Fitting a nanobody to a four-helix bundle

A lone aspartate sits among lysines and arginines on one helical face of our target, a four-helix bundle protein from Bacteroidota. It is the only acidic residue in a site that also offers hydrophobic and neutral polar side chains. The binder is a 116-residue nanobody, which we follow as each round mutates the running best. Every structure and every effect on binding described here is computed, and none is measured.

The target sequence: MRNFKKYDIWKLSHALTLNIYQITQEFPSKERFQIISQMQRAAYSIPSNISEGAGRQSDKEFNRFLQYSLGSAHELEYFILLSKDLSYIDEKTYIQIDQRINILKSKMYSLSQRLIGG

The starting nanobody: EVQLVESGGGLVQAGGSLRLSCAASGSISSFIVEGWYRQAPGKQRVVVASIFSDGDKFYSNSVKGRFTISRDNAKNTVYLQMNSLKPEDTAVYYCWLLTSSLDDYWGQGTQVTVSS

Structure prediction before any mutation:
Amino acid sequence: MRNFKKYDIWKLSHALTLNIYQITQEFPSKERFQIISQMQRAAYSIPSNISEGAGRQSDKEFNRFLQYSLGSAHELEYFILLSKDLSYIDEKTYIQIDQRINILKSKMYSLSQRLIGG
Amino acid sequence: EVQLVESGGGLVQAGGSLRLSCAASGSISSFIVEGWYRQAPGKQRVVVASIFSDGDKFYSNSVKGRFTISRDNAKNTVYLQMNSLKPEDTAVYYCWLLTSSLDDYWGQGTQVTVSS
């Protein structure tokens, strides 16, 4: 059984989740049940699915949850772009978080390939 | 507090090689990933190569097979060996470190210029 806290993908996605909660505090209150809710859910779904997958016995099942995490990372990537285009975050913040998301995606994809024997 | 100091940039002919170094000073109790970004004039800063604390390495498609990232954990130094350099590799190269607490550290940048 895998210890999810040892995975760099978990560490990065957890830290990214905390970052998203911090930046959405400054979003307009009208977005509380709209973009804020969607962004936070996409963010915490990444480490949540990694945690659940790590508790599974097979590499196939772990990879299935890793695919859910990749999907949530793509969703978050969109919401970060949307947040920049709506001027809820500045360009510097967008670039930093977008870069973190893409590094996370690359690492998760690499792990996925190892799990399927590629 | 962490400071990153780059070295090894310069002017080189196409097809040549350079080795960039980035030494980290200060207390680094935990990091997630280290690497190199580059920024060409008028362009966005983009990732070149990264190395995770577990040793996994990632390269942009434009540098795969030509660049090699490595890390000396004892010296807290990351290296970028750049072979078969092309004019499109011309950029300011920045060393970058991301800690477990999401603190980003950037070097001052070192210019790499590849002439035809």
């Amino acid at each position: 059984m895998r210890n999810f806290k040892k995975y760099d993908i978990w560490k990065l996605s957890h830290a990214l989740t905390l970052n998203i909660y911090q930046i959405t505090q400054e979003f307009p209150s009208k977005e509380r049940f709209q973009i804020i809710s969607q962004m936070q859910r996409a963010a915490y779904s990444i480490p949540s699915n990694i945690s659940e997958g790590a508790g599974r016995q097979s590499d196939k099942e772990f990879n299935r949850f890793l695919q859910y995490s990749l999907g949530s990372a793509h969703e978050l990537e969109y919401f970060i772009l949307l947040s920049k285009d709506l001027s809820y975050i500045d360009e510097k913040t967008y670039i930093q978080i977008d870069q973190r998301i893409n590094i996370l995606k690359s690492k998760m994809y690499s792990l996925s390939q190892r799990l399927i024997g590629g | 507090e962490v400071q990153l100091v780059e070295s090894g940039g310069g002017l080189v002919q196409a097809g040549g090689s350079l080795r960039l170094s980035c030494a980290a000073s200060g207390s680094i109790s935990s990091f997630i990933v280290e690497g190199w970004y580059r920024q060409a004039p008028g362009k966005q800063r983009v990732v070149v190569a990264s190395i995770f604390s577990d040793g996994d390495k990632f390269y942009s498609n434009s540098v795969k097979g030509r660049f090699t990232i490595s890390r000396d954990n004892a010296k807290n130094t990351v290296y970028l060996q750049m072979n078969s350099l092309k004019p499109e590799d011309t950029a300011v190269y920045y060393c970058w470190l991301l800690t477990s607490s999401l603190d980003d550290y950037w070097g001052q940048g070192t210019q790499v210029t590849v002439s035809s």

Numbering runs sequentially along each chain, with no antibody scheme. The nanobody's CDR1 loop rests on the target's K11, L12 and I103. CDR2 reaches from that aspartate, D8, to the target's K107 and R114, while CDR3 meets its A15, N19 and R100. All mutations are in the nanobody.

Does L102N+D104E weaken predicted binding? No, it strengthens it, and both mutations are carried forward. In CDR3, L102 lay against the target's A15, N19 and R100, with a backbone hydrogen bond to R100. Asparagine stays against A15 and hydrogen bonds to N19, a natural partner for an amide, while E104 keeps the salt bridge that D104 made to R100. The nanobody's framework also gains contacts with the target's I95 and Q99. Neither mutation can take the credit alone.

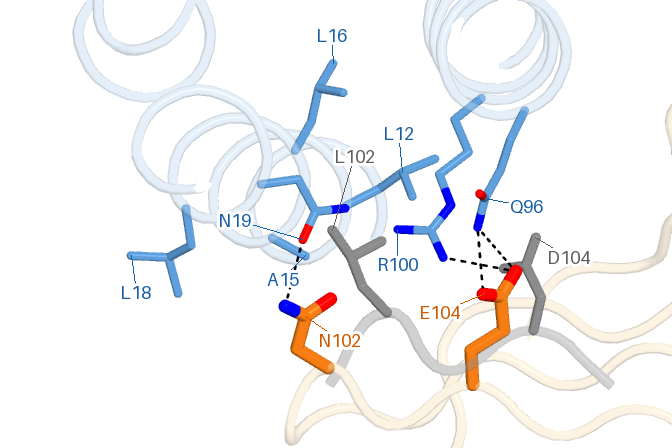
L102N+D104E near the target's A15, N19 and R100, with old side chains in gray, new ones in orange and target residues in blue. Only one of the repeated predictions is pictured each time, with dashes for its possible hydrogen bonds; the discussion ignores those that don't recur across predictions.

Is the F58Y variant predicted to bind the target more strongly? No, it appears comparable, and the running best stays as it is. Both rings at this CDR2 position lie against the target's I103 and S106, and the added hydroxyl finds no evident partner.

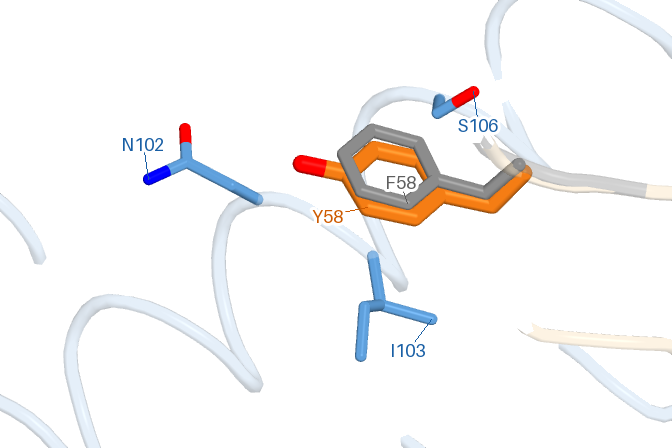
F58Y beside the target's N102, I103 and S106.

Does D54E+S100G weaken or strengthen modelled binding? It weakens it greatly, leaving no reliable placement on the target. D54 in CDR2 forms a salt bridge with the target's K107 while sitting close to the like charge of D8, and S100 in CDR3 only grazes the target's K11. Glutamate keeps the charge but extends its reach, and glycine can loosen a loop. Either could be responsible.

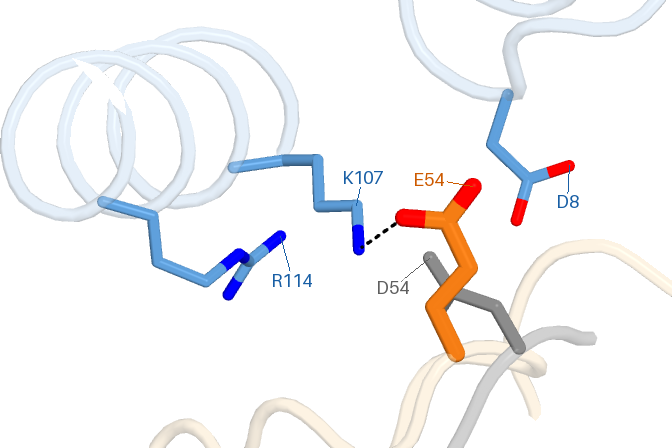
D54E with the target's D8, K107 and R114.

Does F52E weaken predicted binding? Yes, severely, and no convincing complex forms. F52 in CDR2 nestles among the target's D8, L12, I103 and K107, touching both sides of the site. Glutamate would put a charge against hydrophobic side chains and next to another acid, which probably costs more than nearby K107 could repay.

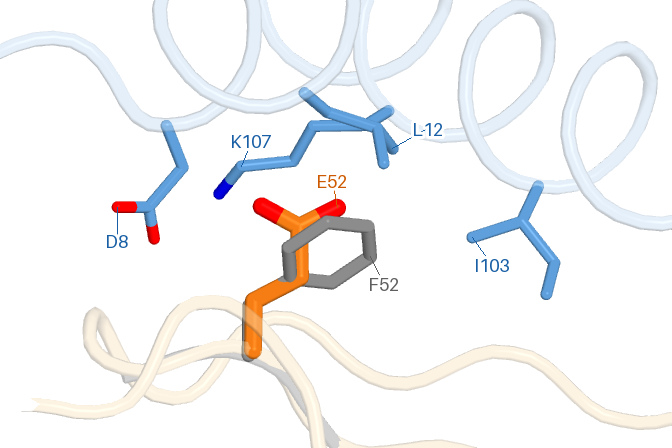
F52E in an overlay with the target's D8, L12, I103 and K107.

Is the E104F variant expected to bind more strongly? No, it appears to bind far more weakly, with no dependable position on the target. E104 in CDR3 pairs with the target's R100, as the original aspartate did. Phenylalanine cannot make that salt bridge, and it brings a bulky ring into largely polar surroundings. Both changes may contribute.

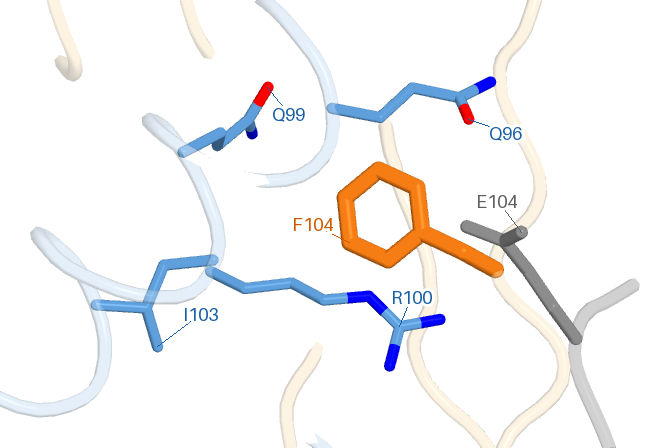
E104F near the target's Q96, Q99, R100 and I103.

Does I32W weaken or strengthen computed binding? It weakens it sharply, and the nanobody's placement becomes uncertain. I32 in CDR1 fits against the target's K11 and L12. Tryptophan is also hydrophobic, but its double ring is probably too large to sit so close to the helix.

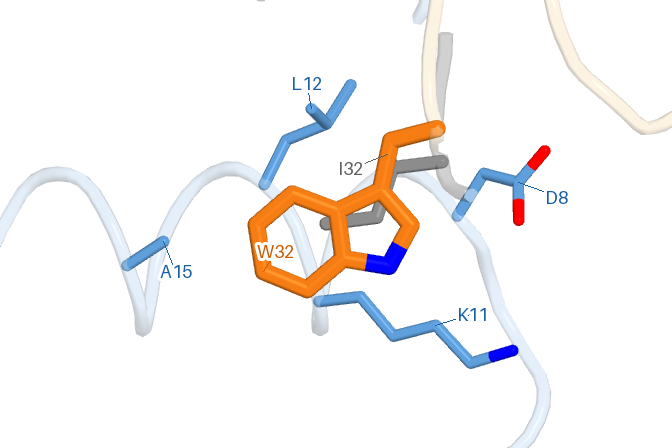
I32W beside the target's D8, K11, L12 and A15.

Does I32V+F58Y weaken predicted binding? No, it strengthens it, and the pair joins the running best. Valine, one carbon smaller than isoleucine, keeps the contacts with the target's K11 and L12 and adds D8. Y58 lies on the target's I103 and S106 as phenylalanine did, though the nanobody's W96 loses its contact with I103. Since F58Y alone made little difference to the same design, valine is the likelier source of the gain, perhaps by letting CDR1 settle closer.

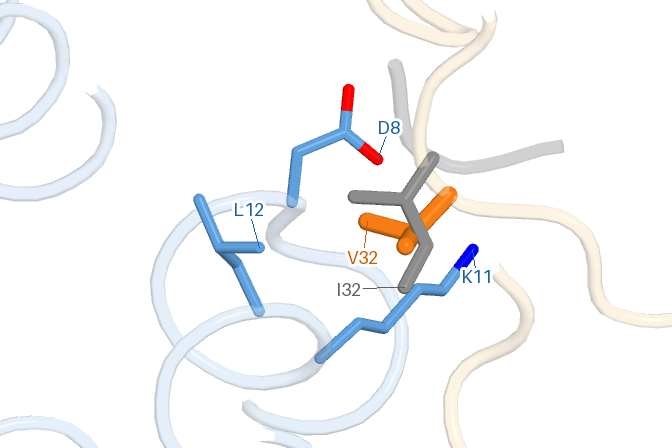
I32V with the target's D8, K11 and L12.

Is the V33I variant predicted to bind more strongly? Yes, it appears to, and I33 is carried forward. In the running best, this CDR1 valine only brushes the target's L12, whereas isoleucine brushes both L12 and I103. The extra carbon may fill a little space between these hydrophobic residues, though such light contacts explain the gain only in part.

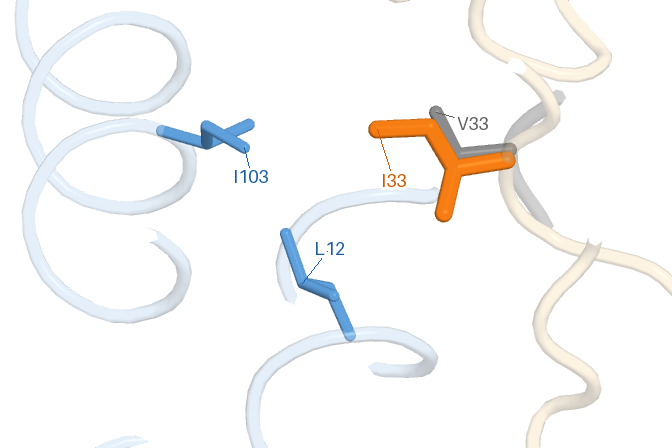
V33I between the target's L12 and I103.

Does S50Y+Y58H weaken or strengthen modelled binding? It weakens it considerably. In CDR2, S50 hardly reaches the target's I103, while Y50 rests against it, and the nanobody's I33 and W96 gain contact there too. But H58 only skims the target's S106, giving up the tyrosine's packing on S106 and I103. The framework also loses contacts with the target's K92, Q96 and Q99. More packing around I103 does not make up for whatever is lost, and the two mutations cannot be separated.

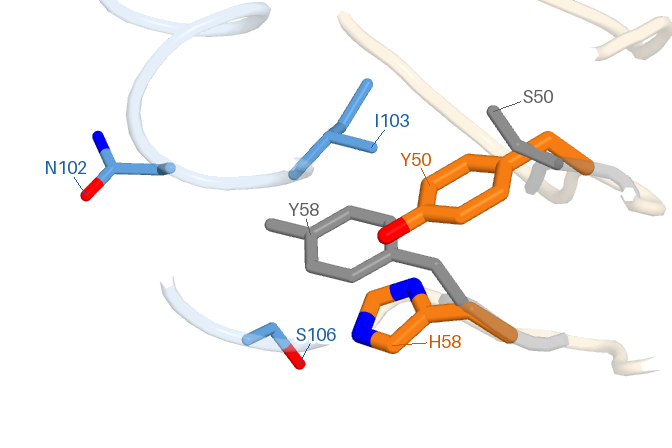
S50Y+Y58H near the target's N102, I103 and S106.

Does V32Y weaken predicted binding? Yes, by a wide margin, and the nanobody docks differently. V32 sits against the target's D8, K11 and L12, whereas tyrosine ends up touching and hydrogen bonding to its Q96. Together with the tryptophan result, this suggests that the original spot has no room for an aromatic ring.

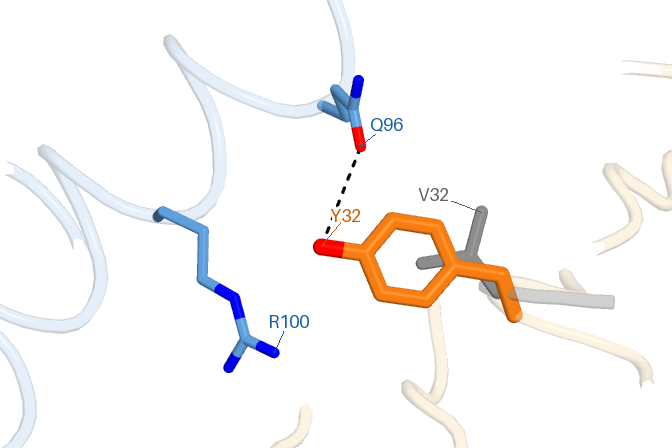
V32Y in an overlay with the target's Q96 and R100.

Is the S53T variant expected to bind more strongly? No, it looks about the same, so serine stays. Both residues at this CDR2 position hydrogen bond to the target's D8 through side chain and backbone. Threonine preserves the hydroxyl, and its extra methyl seems to add little.

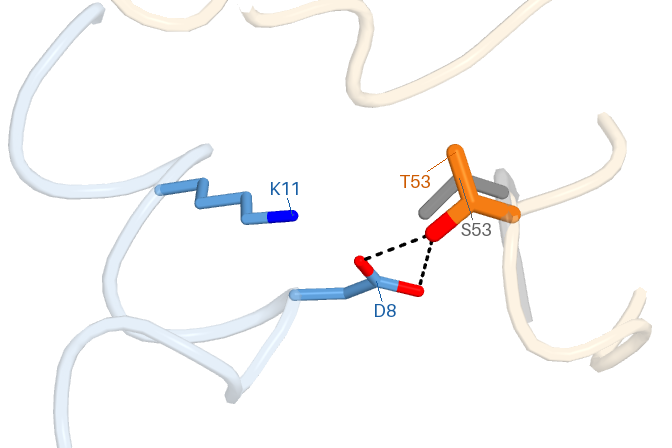
S53T beside the target's D8 and K11.

Does I33T+S101D weaken or strengthen computed binding? It weakens it greatly. I33 lightly touches the target's L12 and I103, and S101 in CDR3 grazes its L18, but neither replacement holds a steady contact. The nanobody's D54, L98 and N102 lose contacts with the target's D8, R100 and L18, respectively, although E104 gains a salt bridge to R100. Both mutations add polarity beside hydrophobic target residues, so either may be at fault.

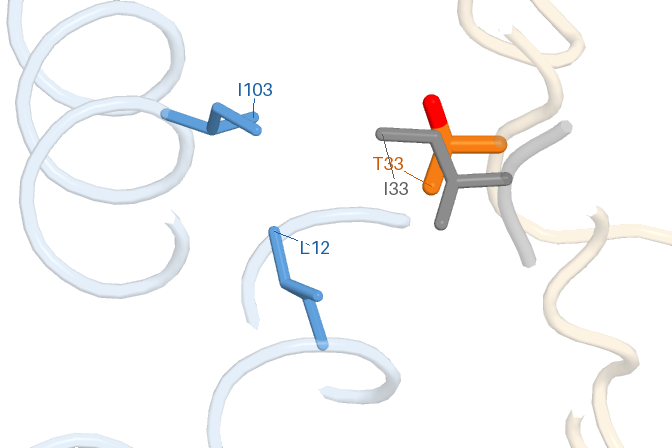
I33T near the target's L12 and I103.

Does D56H weaken predicted binding? Yes, drastically, with no trustworthy arrangement of the complex. D56 in CDR2 lies against the target's K107 and forms salt bridges with both K107 and R114. Histidine has no negative charge to offer these basic residues, which is the likely explanation.

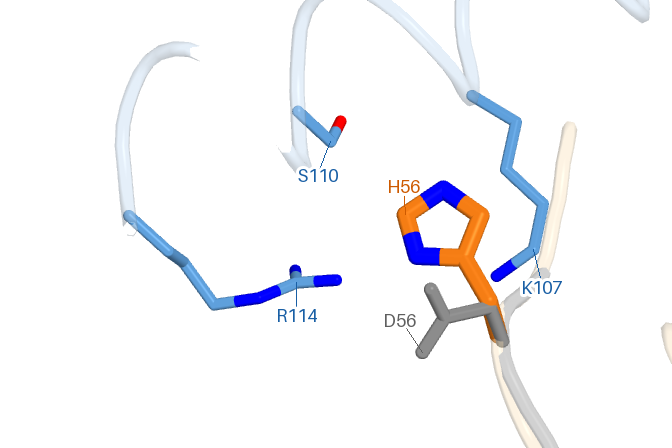
D56H in an overlay with the target's K107, S110 and R114.

Is the S100D+N102L variant predicted to bind more strongly? No, it appears comparable, and neither mutation is kept. D100 retains serine's contact with the target's K11 and adds a salt bridge to it. The nanobody's N102, which by now touches the target's A15, L18 and N19 and hydrogen bonds to R100, gives way to a leucine resting on K11 and A15. E104 gains a salt bridge to the target's R100, but some contacts with its D8, L12 and Q96 disappear. The gains and losses plausibly cancel.

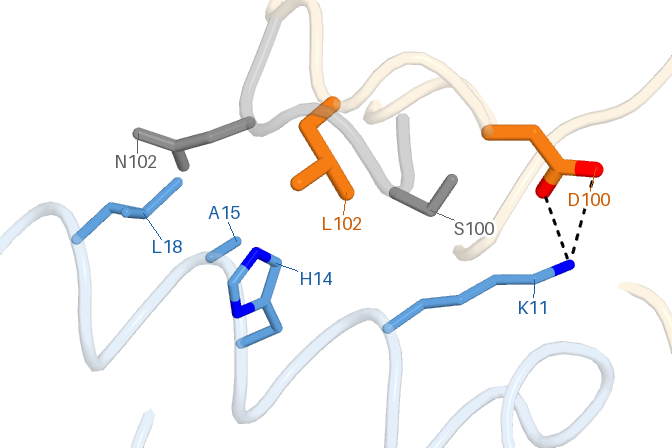
S100D+N102L in an overlay with the target's K11, H14, A15 and L18.

Does S50R+D54V weaken or strengthen modelled binding? It weakens it badly, and no clear docking emerges. Arginine puts a long, charged side chain where serine just reaches the target's I103. Valine removes D54's salt bridge to the target's K107, at a position that also touches D8 and makes a backbone hydrogen bond to it. Relieving the like-charge pairing with D8 is not enough to rescue this combination.

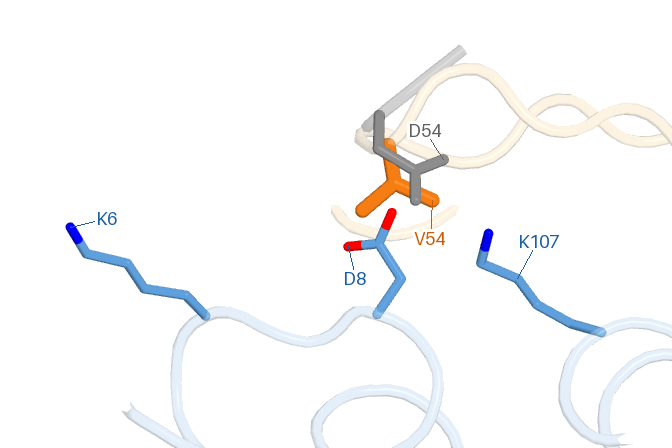
D54V in an overlay with the target's K6, D8 and K107.

Does S100G+N102M weaken predicted binding? Yes, substantially, and the nanobody shifts on the target. Glycine barely reaches the target's K11, where serine rested. Methionine moves onto K11, giving up asparagine's contacts with the target's A15, L18 and N19 and its hydrogen bond to R100. Some contacts with the target's D8, L12 and Q96 go as well. S100G has now appeared in two much poorer variants, which casts suspicion on it without isolating it.

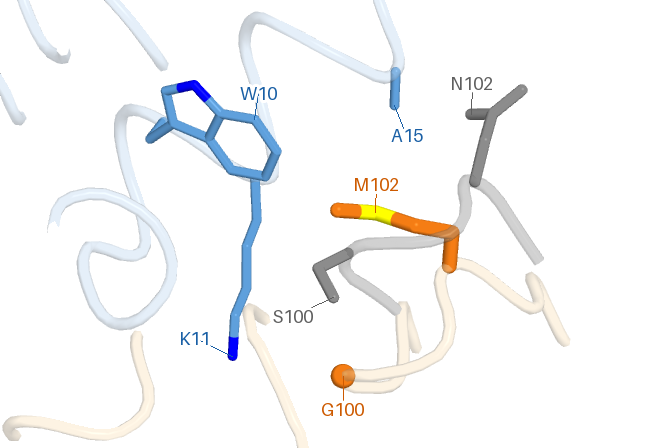
S100G+N102M in an overlay with the target's W10, K11 and A15.

Is the D54Y+T99I variant expected to bind more strongly? No, it appears far weaker, and its position on the target is unresolved. Tyrosine trades the salt bridge with the target's K107 for a large ring beside D8, while isoleucine replaces a CDR3 threonine that only skims the target's A15. Every D54 replacement so far has fared badly, hinting that both its charge and its short length matter, but each came with a second mutation.

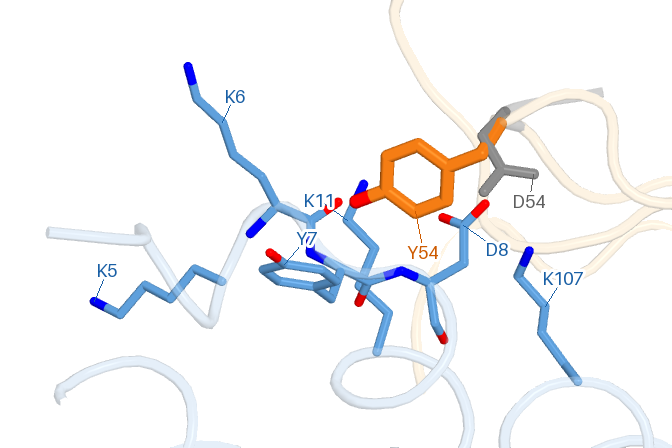
D54Y in an overlay with the target's K6, D8, K11 and K107.

Does D56Y weaken or strengthen predicted binding? It weakens it greatly, and the nanobody adopts a different orientation. Where aspartate paired with the target's K107 and R114, tyrosine lands far away on its N19, Q96 and I97. As with histidine, losing the charge seems to release an anchor.

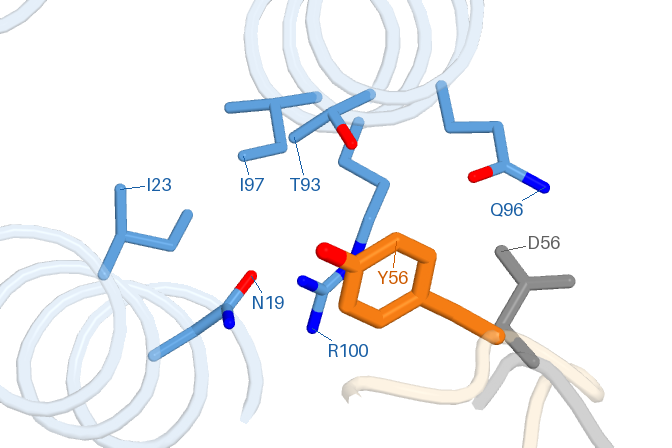
D56Y in an overlay with the target's N19, Q96 and I97.

The best design overall carries I32V+V33I+F58Y+L102N+D104E. It is predicted to bind far better than the starting nanobody, and its interface is modelled with confidence.

The final sequence: EVQLVESGGGLVQAGGSLRLSCAASGSISSFVIEGWYRQAPGKQRVVVASIFSDGDKYYSNSVKGRFTISRDNAKNTVYLQMNSLKPEDTAVYYCWLLTSSNDEYWGQGTQVTVSS

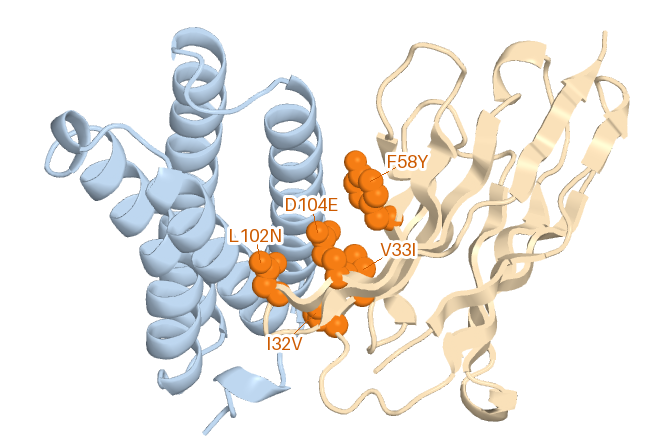
The final complex, with the target in pale blue, the nanobody in pale orange and side chains that differ from the start as orange spheres.

What does this target want from a binder? The predictions favor a CDR2 built around F52, whose ring spans the target's L12 and I103, and D56, whose charge meets its K107 and R114. They favor a hydroxyl at nanobody position 53 for the target's D8 and, less certainly, aspartate at 54 for K107. At 58, phenylalanine and tyrosine serve about equally well. In CDR1 they favor compact hydrophobic side chains, with valine at 32 against the target's D8, K11 and L12, and isoleucine at 33.

In CDR3, the favored design rests L98 on the target's R100 and S100 on its K11. Asparagine at 102 suits the patch around the target's A15 and N19, though leucine does comparably when paired with D100. An acid at 104 looks worth keeping, even though its salt bridge to R100 comes and goes. Framework residues 44 to 47 add support along the target's K92, I95, Q96 and Q99.

The predictions argue most clearly against large rings at nanobody positions 32 and 104, an acid at 52, and losing the charge at 56. Bulky residues at 50 and glycine at 100 also look risky, though they were tried only alongside other mutations.